# Designing a nanobody against ThiS

The target is the thiamine biosynthesis protein ThiS from Aquificaceae.

Target sequence: MRIKVNGEYFDFEKPINILELIEFFGVKLRPVGLAVAINEDIVPKSKYQETFVKDGDCVEIIELVGGG

Starting nanobody, numbered sequentially along the chain: QVQLQESGGGLVQAGGSLRLSCAASGSTSSINVMGWYRQAPGKEREFVAGILIGIGRSYADSVKGRFTISRDNAKNTVYLQMNSLKPEDTAVYYCAVGLGRVPLGQIKGASAYDYWGQGTQVTVSS

Folding the sequences together gives this model.
């Protein structure tokens, strides 16, 4: 399975959901400052675990990482 | 400690193919990431491809669609299948492994890798 994440291509050996995807990219689930879109459609955080990426998907992981 | 031995380099005509191998030995049970880098004369060493074991793979844009990284689970061996080779691919190719857990998006960084091989020369003639 090949997908594009934030403009770069990655191959995955097994189906993955959005919770696993953000974990693999070092991103922690949080209520504010995080958004994930698949093919330009924002996925609600409540749906991350049940939403699987598919071959050819374009994923955007958007983090507001400030205030430190 | 981990020891790395690359093989499979050589001279090939443009459009041809080569398969590089890298065998890891020593304390290999803790290897989490395996990758390939290359360095052309007069250039900085650059990432080519990497595997975060059990998770996924990443490729440099310049080799996407032409190179495939793979791993033999039983032998701690990583491979680089290089197809449609171009003169620009001429370089010394280095195998690297890392023991730490890193995010998949960070395996393009040299800091993800703790041990490096001595390199194998790949020369692509026009």
């Amino acid at each position: 399975m090949r997908i594009k994440v934030n403009g770069e291509y990655f191959d995955f050996e097994k189906p993955i959901n959005i919770l696993e995807l953000i974990e693999f990219f070092g991103v922690k689930l949080r209520p504010v400052g995080l958004a994930v879109a698949i093919n330009e459609d924002i996925v609600p955080k409540s749906k991350y675990q049940e939403t699987f990426v598919k071959d050819g998907d374009c994923v955007e992981i958007i983090e507001l990482v400030g205030g430190g | 400690q981990v020891q790395l031995q690359e093989s499979g380099g050589g001279l090939v005509q443009a459009g041809g193919s080569l398969r590089l191998s890298c065998a890891a030995s020593g304390s290999t049970s803790s290897i989490n990431v395996m990758g390939w880098y290359r360095q052309a004369p007069g250039k900085e060493r650059e990432f080519v491809a990497g595997i975060l074991i059990g998770i996924g793979r990443s490729y440099a844009d310049s080799v996407k669609g032409r190179f495939t990284i793979s791993r033999d689970n039983a032998k701690n061996t990583v491979y680089l299948q290089m197809n449609s080779l171009k003169p620009e691919d001429t370089a010394v190719y280095y195998c690297a492994v890392g023991l730490g857990r890193v995010p998949l998006g960070q395996i393009k960084g040299a800091s993800a890798y703790d041990y490096w091989g001595q390199g194998t020369q790949v020369t692509v003639s026009s």

All structures and changes in binding described here are computed, not measured.

## 1. Ile55→Tyr

The starting nanobody has no reliable predicted placement on ThiS, so what happens when its CDR2 residue Ile55 becomes a larger, aromatic tyrosine?

The variant underperforms in silico. It too lacks a dependable placement, leaving no contacts to explain the result, and the starting sequence stays.

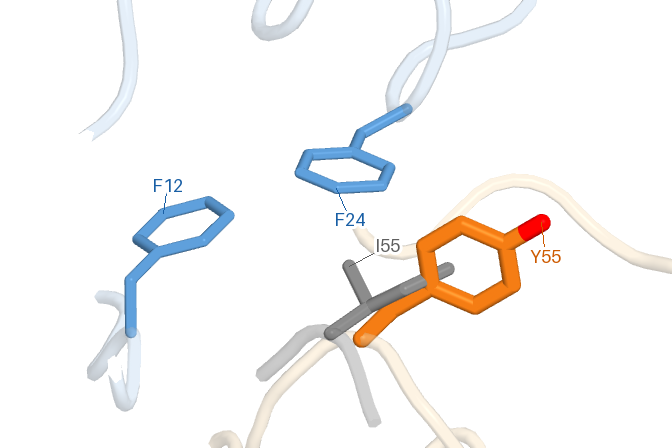
Ile55→Tyr, with the old side chain in gray, the new one in orange and target residues Phe12 and Phe24 in blue. Only one of the repeated predictions is pictured each time, with dashes for its possible hydrogen bonds; the text goes by what most predictions agree on, which may be fewer bonds.

## 2. Ser58→Gln

Ser58, also in CDR2, likewise has no contacts that can be trusted. What does the longer polar side chain of glutamine do here?

It is predicted to improve binding greatly. The nanobody now adopts a defined position, with Gln58 lying against the target's Phe10. The extra reach may help CDR2 settle on that target strand. This variant becomes the best design so far.

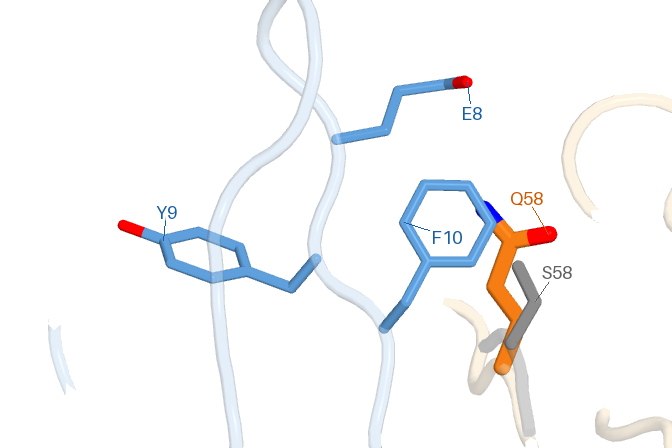
Ser58→Gln with target residues Glu8, Tyr9 and Phe10.

## 3. Leu104→Phe and Lys108→Arg

In CDR3, Leu104 touches the target's Phe10, Phe12 and Phe25 and forms a backbone hydrogen bond with its Phe24, while Lys108 makes a salt bridge to target Glu8. How do phenylalanine and arginine compare?

The pair is expected to hurt and is dropped. The old contacts survive, Phe104 adds packing on target Phe24, and the binder's Ile55 gains packing on target Phe12 and a backbone hydrogen bond with Glu13. These gains do not explain the decline.

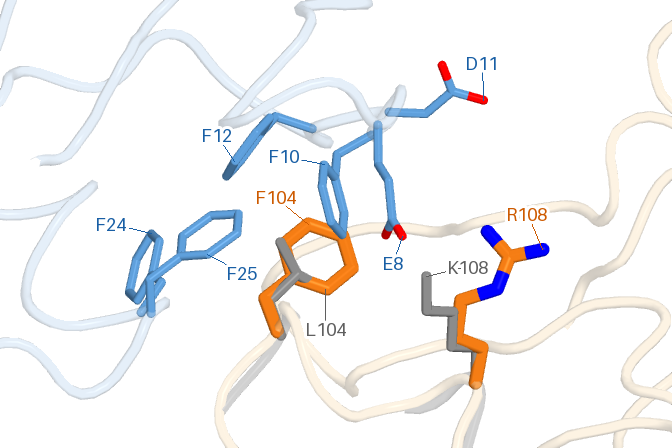
Leu104→Phe and Lys108→Arg with target residues including Glu8, Phe10, Phe12, Phe24 and Phe25.

## 4. Ile55→Met and Leu104→Tyr

The binder's Ile55 rests on target Phe24, and its Leu104 sits among the target's phenylalanines. What if they become methionine and tyrosine?

The predicted effect is strongly negative, and neither mutation is kept. The complex can no longer be modelled with confidence. Tyrosine's bulk and hydroxyl may suit this greasy patch poorly, though methionine could share the blame.

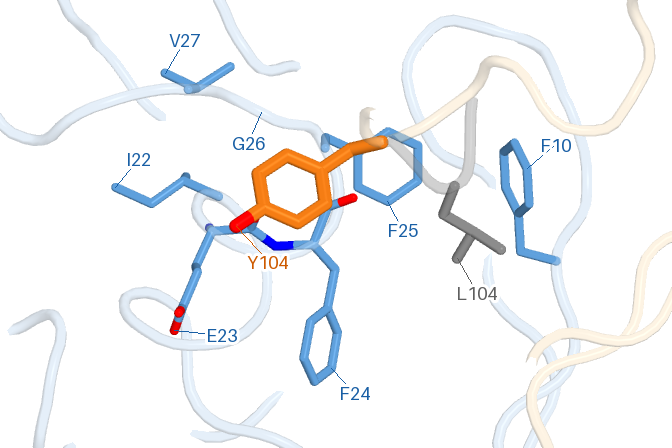
Leu104→Tyr, laid onto the earlier design's pose, with target residues including Phe10, Phe24 and Phe25.

## 5. Arg57→Ile and Pro103→Tyr

Arg57 in CDR2 has a backbone hydrogen bond with target Asp11 and a salt bridge with Glu13. Pro103 in CDR3 touches target Phe25 and Gly26. What comes of exchanging them for isoleucine and tyrosine?

This variant outperforms the best design so far in silico, and both mutations carry forward. Ile57 gives up the salt bridge but keeps the backbone bond. Tyr103 retains proline's contacts, and both it and Leu104 now pack against target Phe24. Fuller coverage of that ring is a plausible cause, although the two mutations are not tested separately.

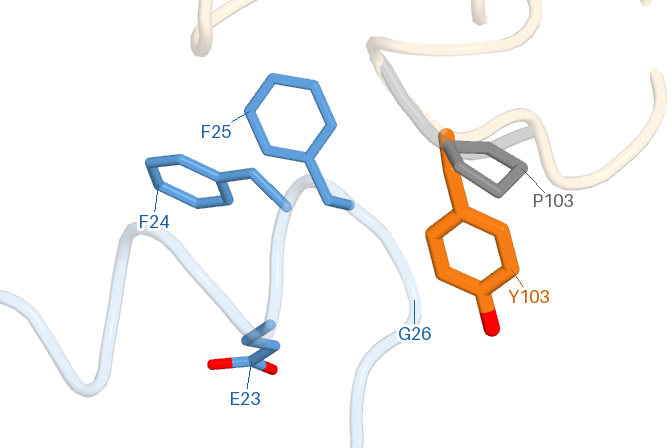
Pro103→Tyr with target residues Glu23, Phe24, Phe25 and Gly26.

## 6. Gln58→Met

The binder's Gln58 now hydrogen-bonds to target Glu8 as well as touching Phe10. How does methionine, similar in length but nonpolar, fare?

It is predicted to impair binding, so glutamine stays. Met58 touches both target residues without the hydrogen bond, and the nanobody's framework Lys64 loses its packing on target Arg2. A polar tip probably suits the Glu8 carboxylate better.

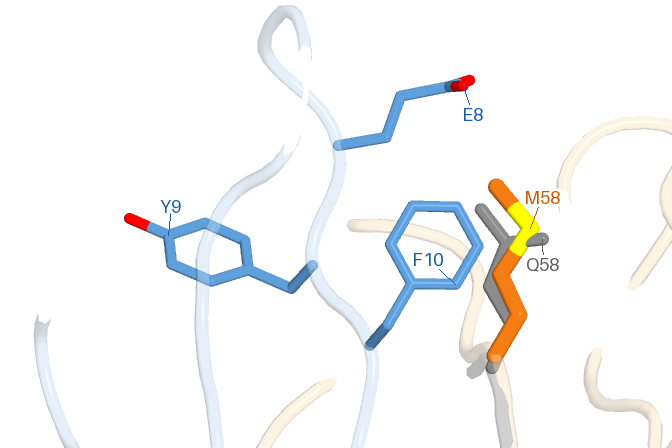
Gln58→Met with target residues Glu8, Tyr9 and Phe10.

## 7. Ile55→Met and Tyr59→Ile

Within CDR2, Ile55 leans on target Phe24, while Tyr59 only grazes target Arg2 and Asp11. What do methionine at 55 and isoleucine at 59 change?

Together they underperform in silico and are set aside. Both positions keep their contacts, and the binder's Ile57 adds packing on target Asp11, so the interface offers no clear explanation. Methionine's greater flexibility is one possible cost.

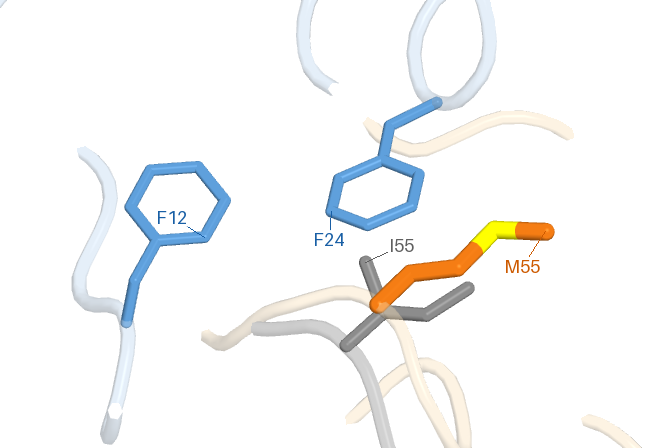
Ile55→Met with target residues Phe12 and Phe24.

## 8. Gln58→Ser

With the binder's Gln58 engaging target Glu8 and Phe10, what happens if it returns to the original serine?

The reversal is expected to hurt badly, and Gln58 is retained. Serine still touches Phe10 but makes no hydrogen bond to Glu8, presumably because it is too short. Taken with the methionine result, this suggests that the position needs both reach and polarity.

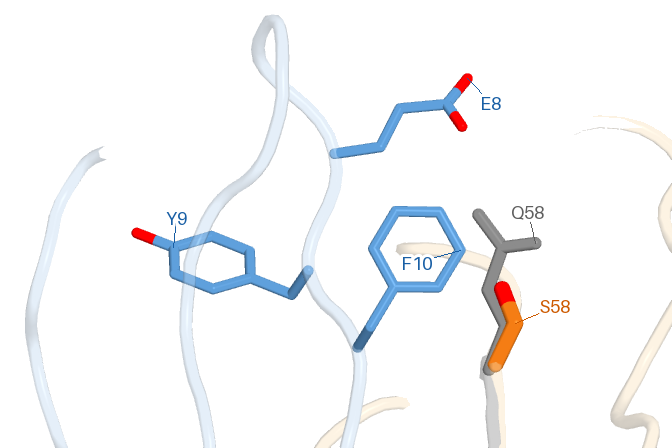
Gln58→Ser with target residues Glu8, Tyr9 and Phe10.

## 9. Gly56→Ala and Ala112→Ser

Gly56 in CDR2 just brushes target Asp11 and Phe12, and Ala112 in CDR3 has no consistent contact with ThiS. What follows from adding a methyl group to the first and a hydroxyl to the second?

The predicted effect is positive, and both mutations join the best design so far. Ala56 packs against target Phe12, while Ser112 still has no regular partner. The methyl may fill a small gap, but an indirect contribution from serine cannot be excluded.

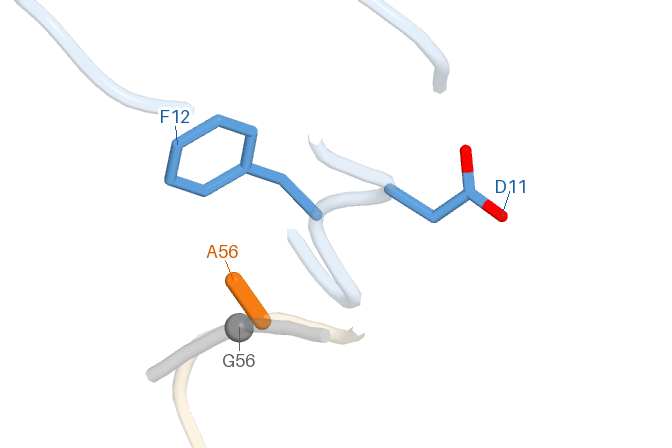
Gly56→Ala with target residues Asp11 and Phe12.

## 10. Ile57→Arg and Gly105→Ser

The binder's Ile57 holds target Asp11 through the backbone, and Gly105 in CDR3 skims target Phe25. What if arginine returns at 57 while serine enters at 105?

Predicted binding is about the same, so neither is adopted. Arg57 keeps the backbone bond without recovering its salt bridge, Ser105 rests on Phe25, and the binder's Ile55 gains contact with target Phe12. Position 57 may tolerate this swap because its bond comes from the main chain.

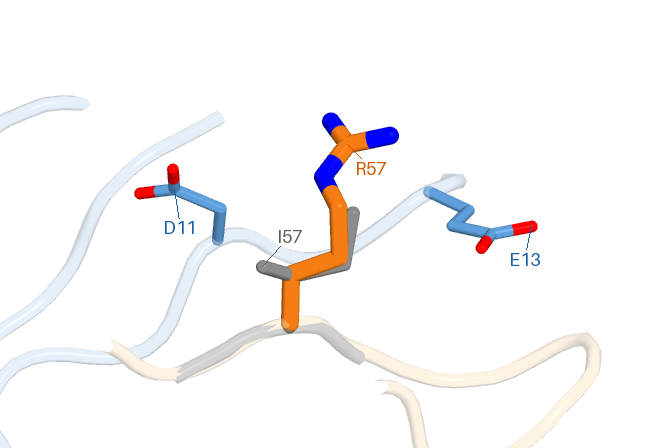
Ile57→Arg with target residues Asp11 and Glu13.

## 11. Leu104→Phe

The binder's Leu104 now nestles against target Phe10, Phe12, Phe24 and Phe25. How does phenylalanine do here as the only mutation?

It is predicted to impair binding severely, and leucine stays. The nanobody loses its well-defined position on ThiS. As both earlier variants with a ring at 104 also fall behind, the site probably fits leucine's smaller, branched shape better.

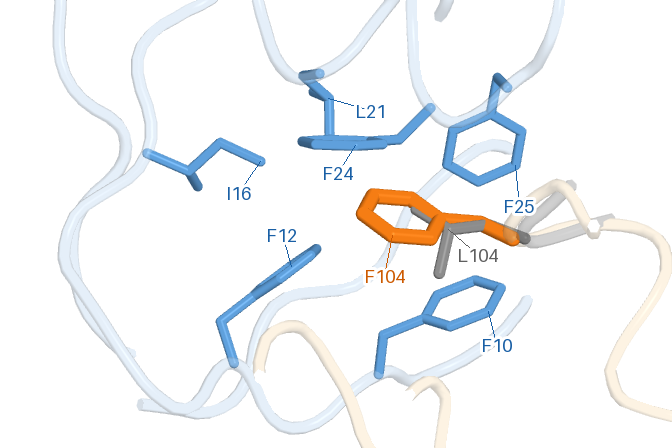
Leu104→Phe with target residues including Phe10, Phe12, Leu21, Phe24 and Phe25.

## 12. Ala56→Pro and Gln58→Leu

In CDR2, Ala56 touches target Phe12, and Gln58 meets target Glu8 and Phe10. What is the effect of proline and leucine in their places?

The variant underperforms by a wide margin in silico and is discarded. No convincing arrangement of the complex emerges. Proline may distort the backbone beside the target strand, and leucine cannot make glutamine's hydrogen bond, so either could be responsible.

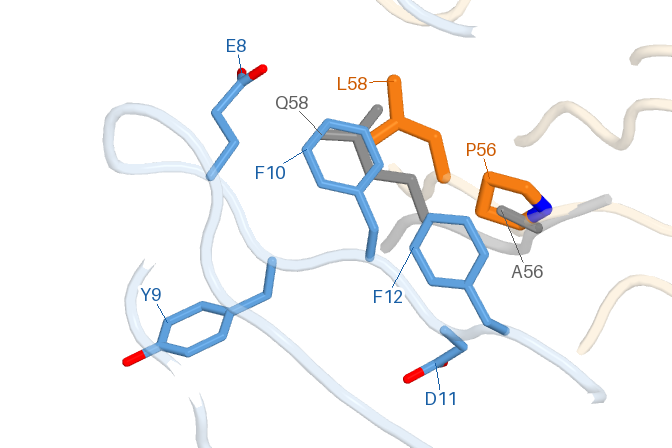
Ala56→Pro and Gln58→Leu with target residues Glu8 through Phe12.

## 13. Gly105→Ser

The binder's Gly105 makes only glancing contact with target Phe25. What does serine do without an accompanying mutation at 57?

The predicted effect is neutral, and glycine remains. Ser105 again lies against Phe25, a contact that apparently adds little. This also suggests that Ile57→Arg is close to neutral in variant 10.

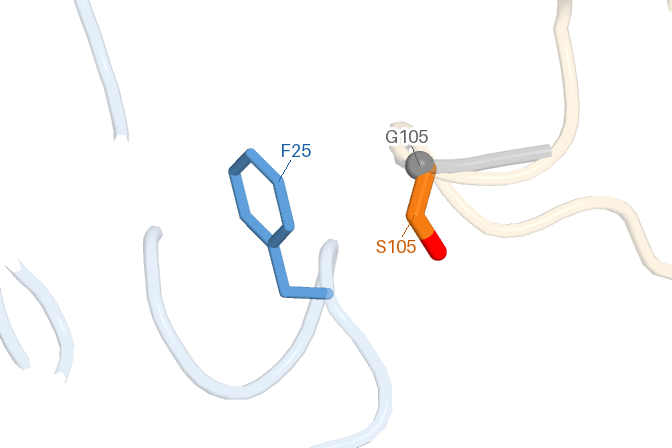
Gly105→Ser with target residue Phe25.

## 14. Tyr103→Arg and Leu104→Gly

In CDR3, Tyr103 covers target Phe24, Phe25 and Gly26, and Leu104 fills the adjoining phenylalanine cluster. How does the design respond to arginine and glycine?

This pair is expected to hurt greatly and is not kept. Arg103 touches only Gly26, and Gly104 retains only the backbone hydrogen bond with Phe24. Although the binder's Ala56 gains contact with that ring, the loss of so much hydrophobic packing probably dominates.

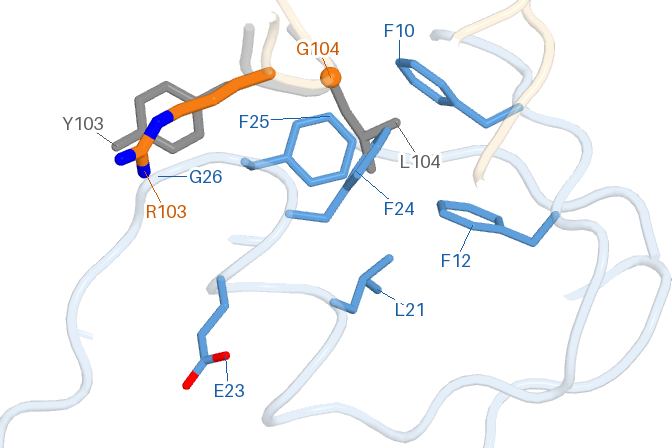
Tyr103→Arg and Leu104→Gly with target residues including Phe10, Phe12, Phe24, Phe25 and Gly26.

## 15. Ile57→Lys and Leu104→Met

The binder's Ile57 bonds to the backbone of target Asp11, and its Leu104 contacts the target's clustered rings. What happens with two unbranched replacements, lysine and methionine?

The predicted effect is negative, so the best design so far stands. Lys57 keeps the backbone bond and adds a salt bridge to target Glu13, while Met104 preserves leucine's contacts. The contacts alone do not account for the loss, though flexible methionine might fit less snugly.

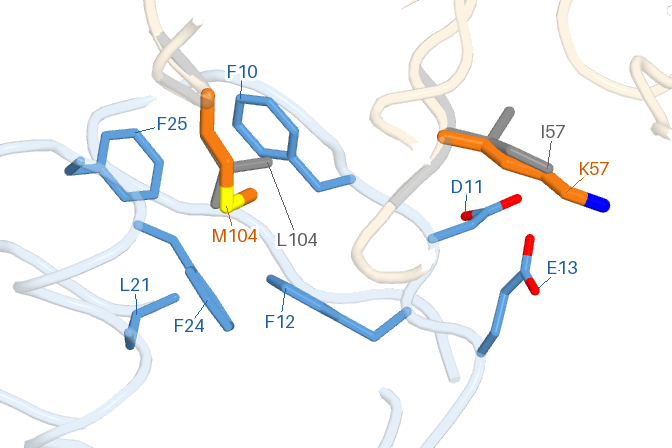
Ile57→Lys and Leu104→Met with target residues including Phe10, Asp11, Phe12, Glu13, Phe24 and Phe25.

## 16. Ile55→Arg and Tyr59→Pro

In the current design, Ile55 touches target Phe24 and shares a backbone hydrogen bond with Glu13, while the binder's Tyr59 hardly reaches target Arg2 and Asp11. What do arginine at 55 and proline at 59 bring?

They are predicted to impair binding sharply, and both are rejected. The nanobody's placement becomes uncertain. A charge beside Phe24 may be unfavorable, and proline could disturb the CDR2 backbone.

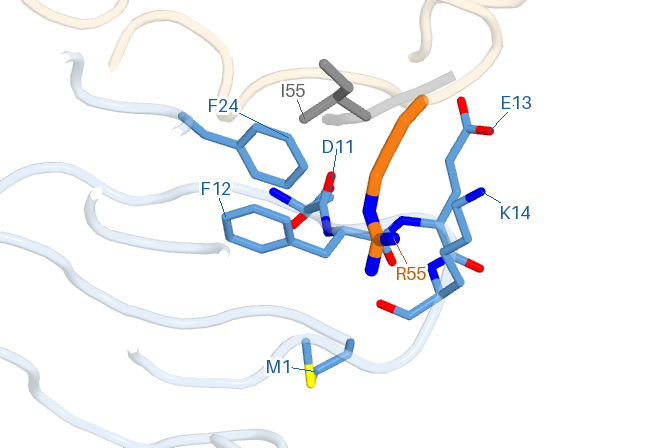
Ile55→Arg, laid onto the earlier design's pose, with target residues including Phe12, Glu13 and Phe24.

## 17. Gly105→Asp and Ile107→Tyr

In CDR3, Gly105 lightly touches target Phe25, and Ile107 sits against target Phe10. How do aspartate and tyrosine fare?

The variant underperforms heavily in silico and is not carried forward. It has no reliable binding geometry. A carboxylate near Phe25 or crowding at Phe10 could be the cause.

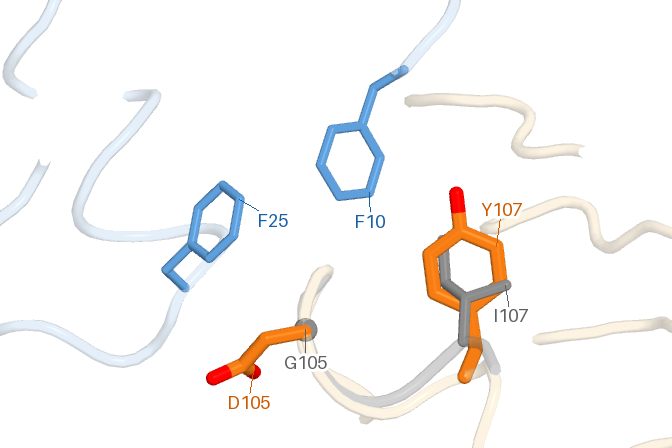
Gly105→Asp and Ile107→Tyr with target residues Phe10 and Phe25.

## What ThiS wants from a binder

The best design overall is variant 9, which carries Gly56→Ala, Arg57→Ile, Ser58→Gln, Pro103→Tyr and Ala112→Ser. It is predicted to bind far better than the starting nanobody, with moderate confidence in the modelled interface.

Final sequence: QVQLQESGGGLVQAGGSLRLSCAASGSTSSINVMGWYRQAPGKEREFVAGILIGIAIQYADSVKGRFTISRDNAKNTVYLQMNSLKPEDTAVYYCAVGLGRVYLGQIKGASSYDYWGQGTQVTVSS

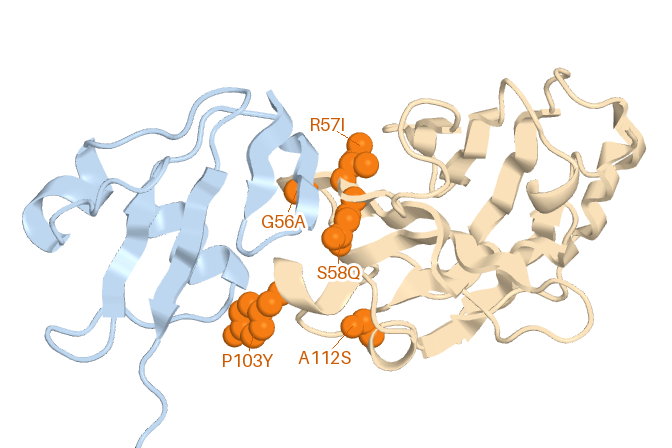
The final complex, with the target in pale blue, the binder in pale orange and side chains that differ from the start as orange spheres.

The predictions favor well-fitted hydrophobic cover for the target's Phe10, Phe12, Phe24 and Phe25. On the binder, that means a branched leucine at 104 in the center, an aromatic tyrosine at 103, isoleucines at 55 and 107, and a small alanine at 56.

Polar contacts surround this patch. Binder positions 55, 57 and 104 make backbone hydrogen bonds with target Glu13, Asp11 and Phe24, respectively. The target's Glu8 accepts a hydrogen bond from the binder's Gln58, where a long polar side chain is favored, and pairs with the binder's positively charged Lys108. Arginine at 57 and serine at 105 appear to be tolerated.

The predictions argue against phenylalanine at 104 and against shortening Gln58 or removing its amide. Other replacements at 104, prolines at 56 or 59, and charges at 55, 103 or 105 also look unfavorable, though each appears only alongside a second mutation. Extra contacts, even a salt bridge to target Glu13, do not guarantee better predicted binding.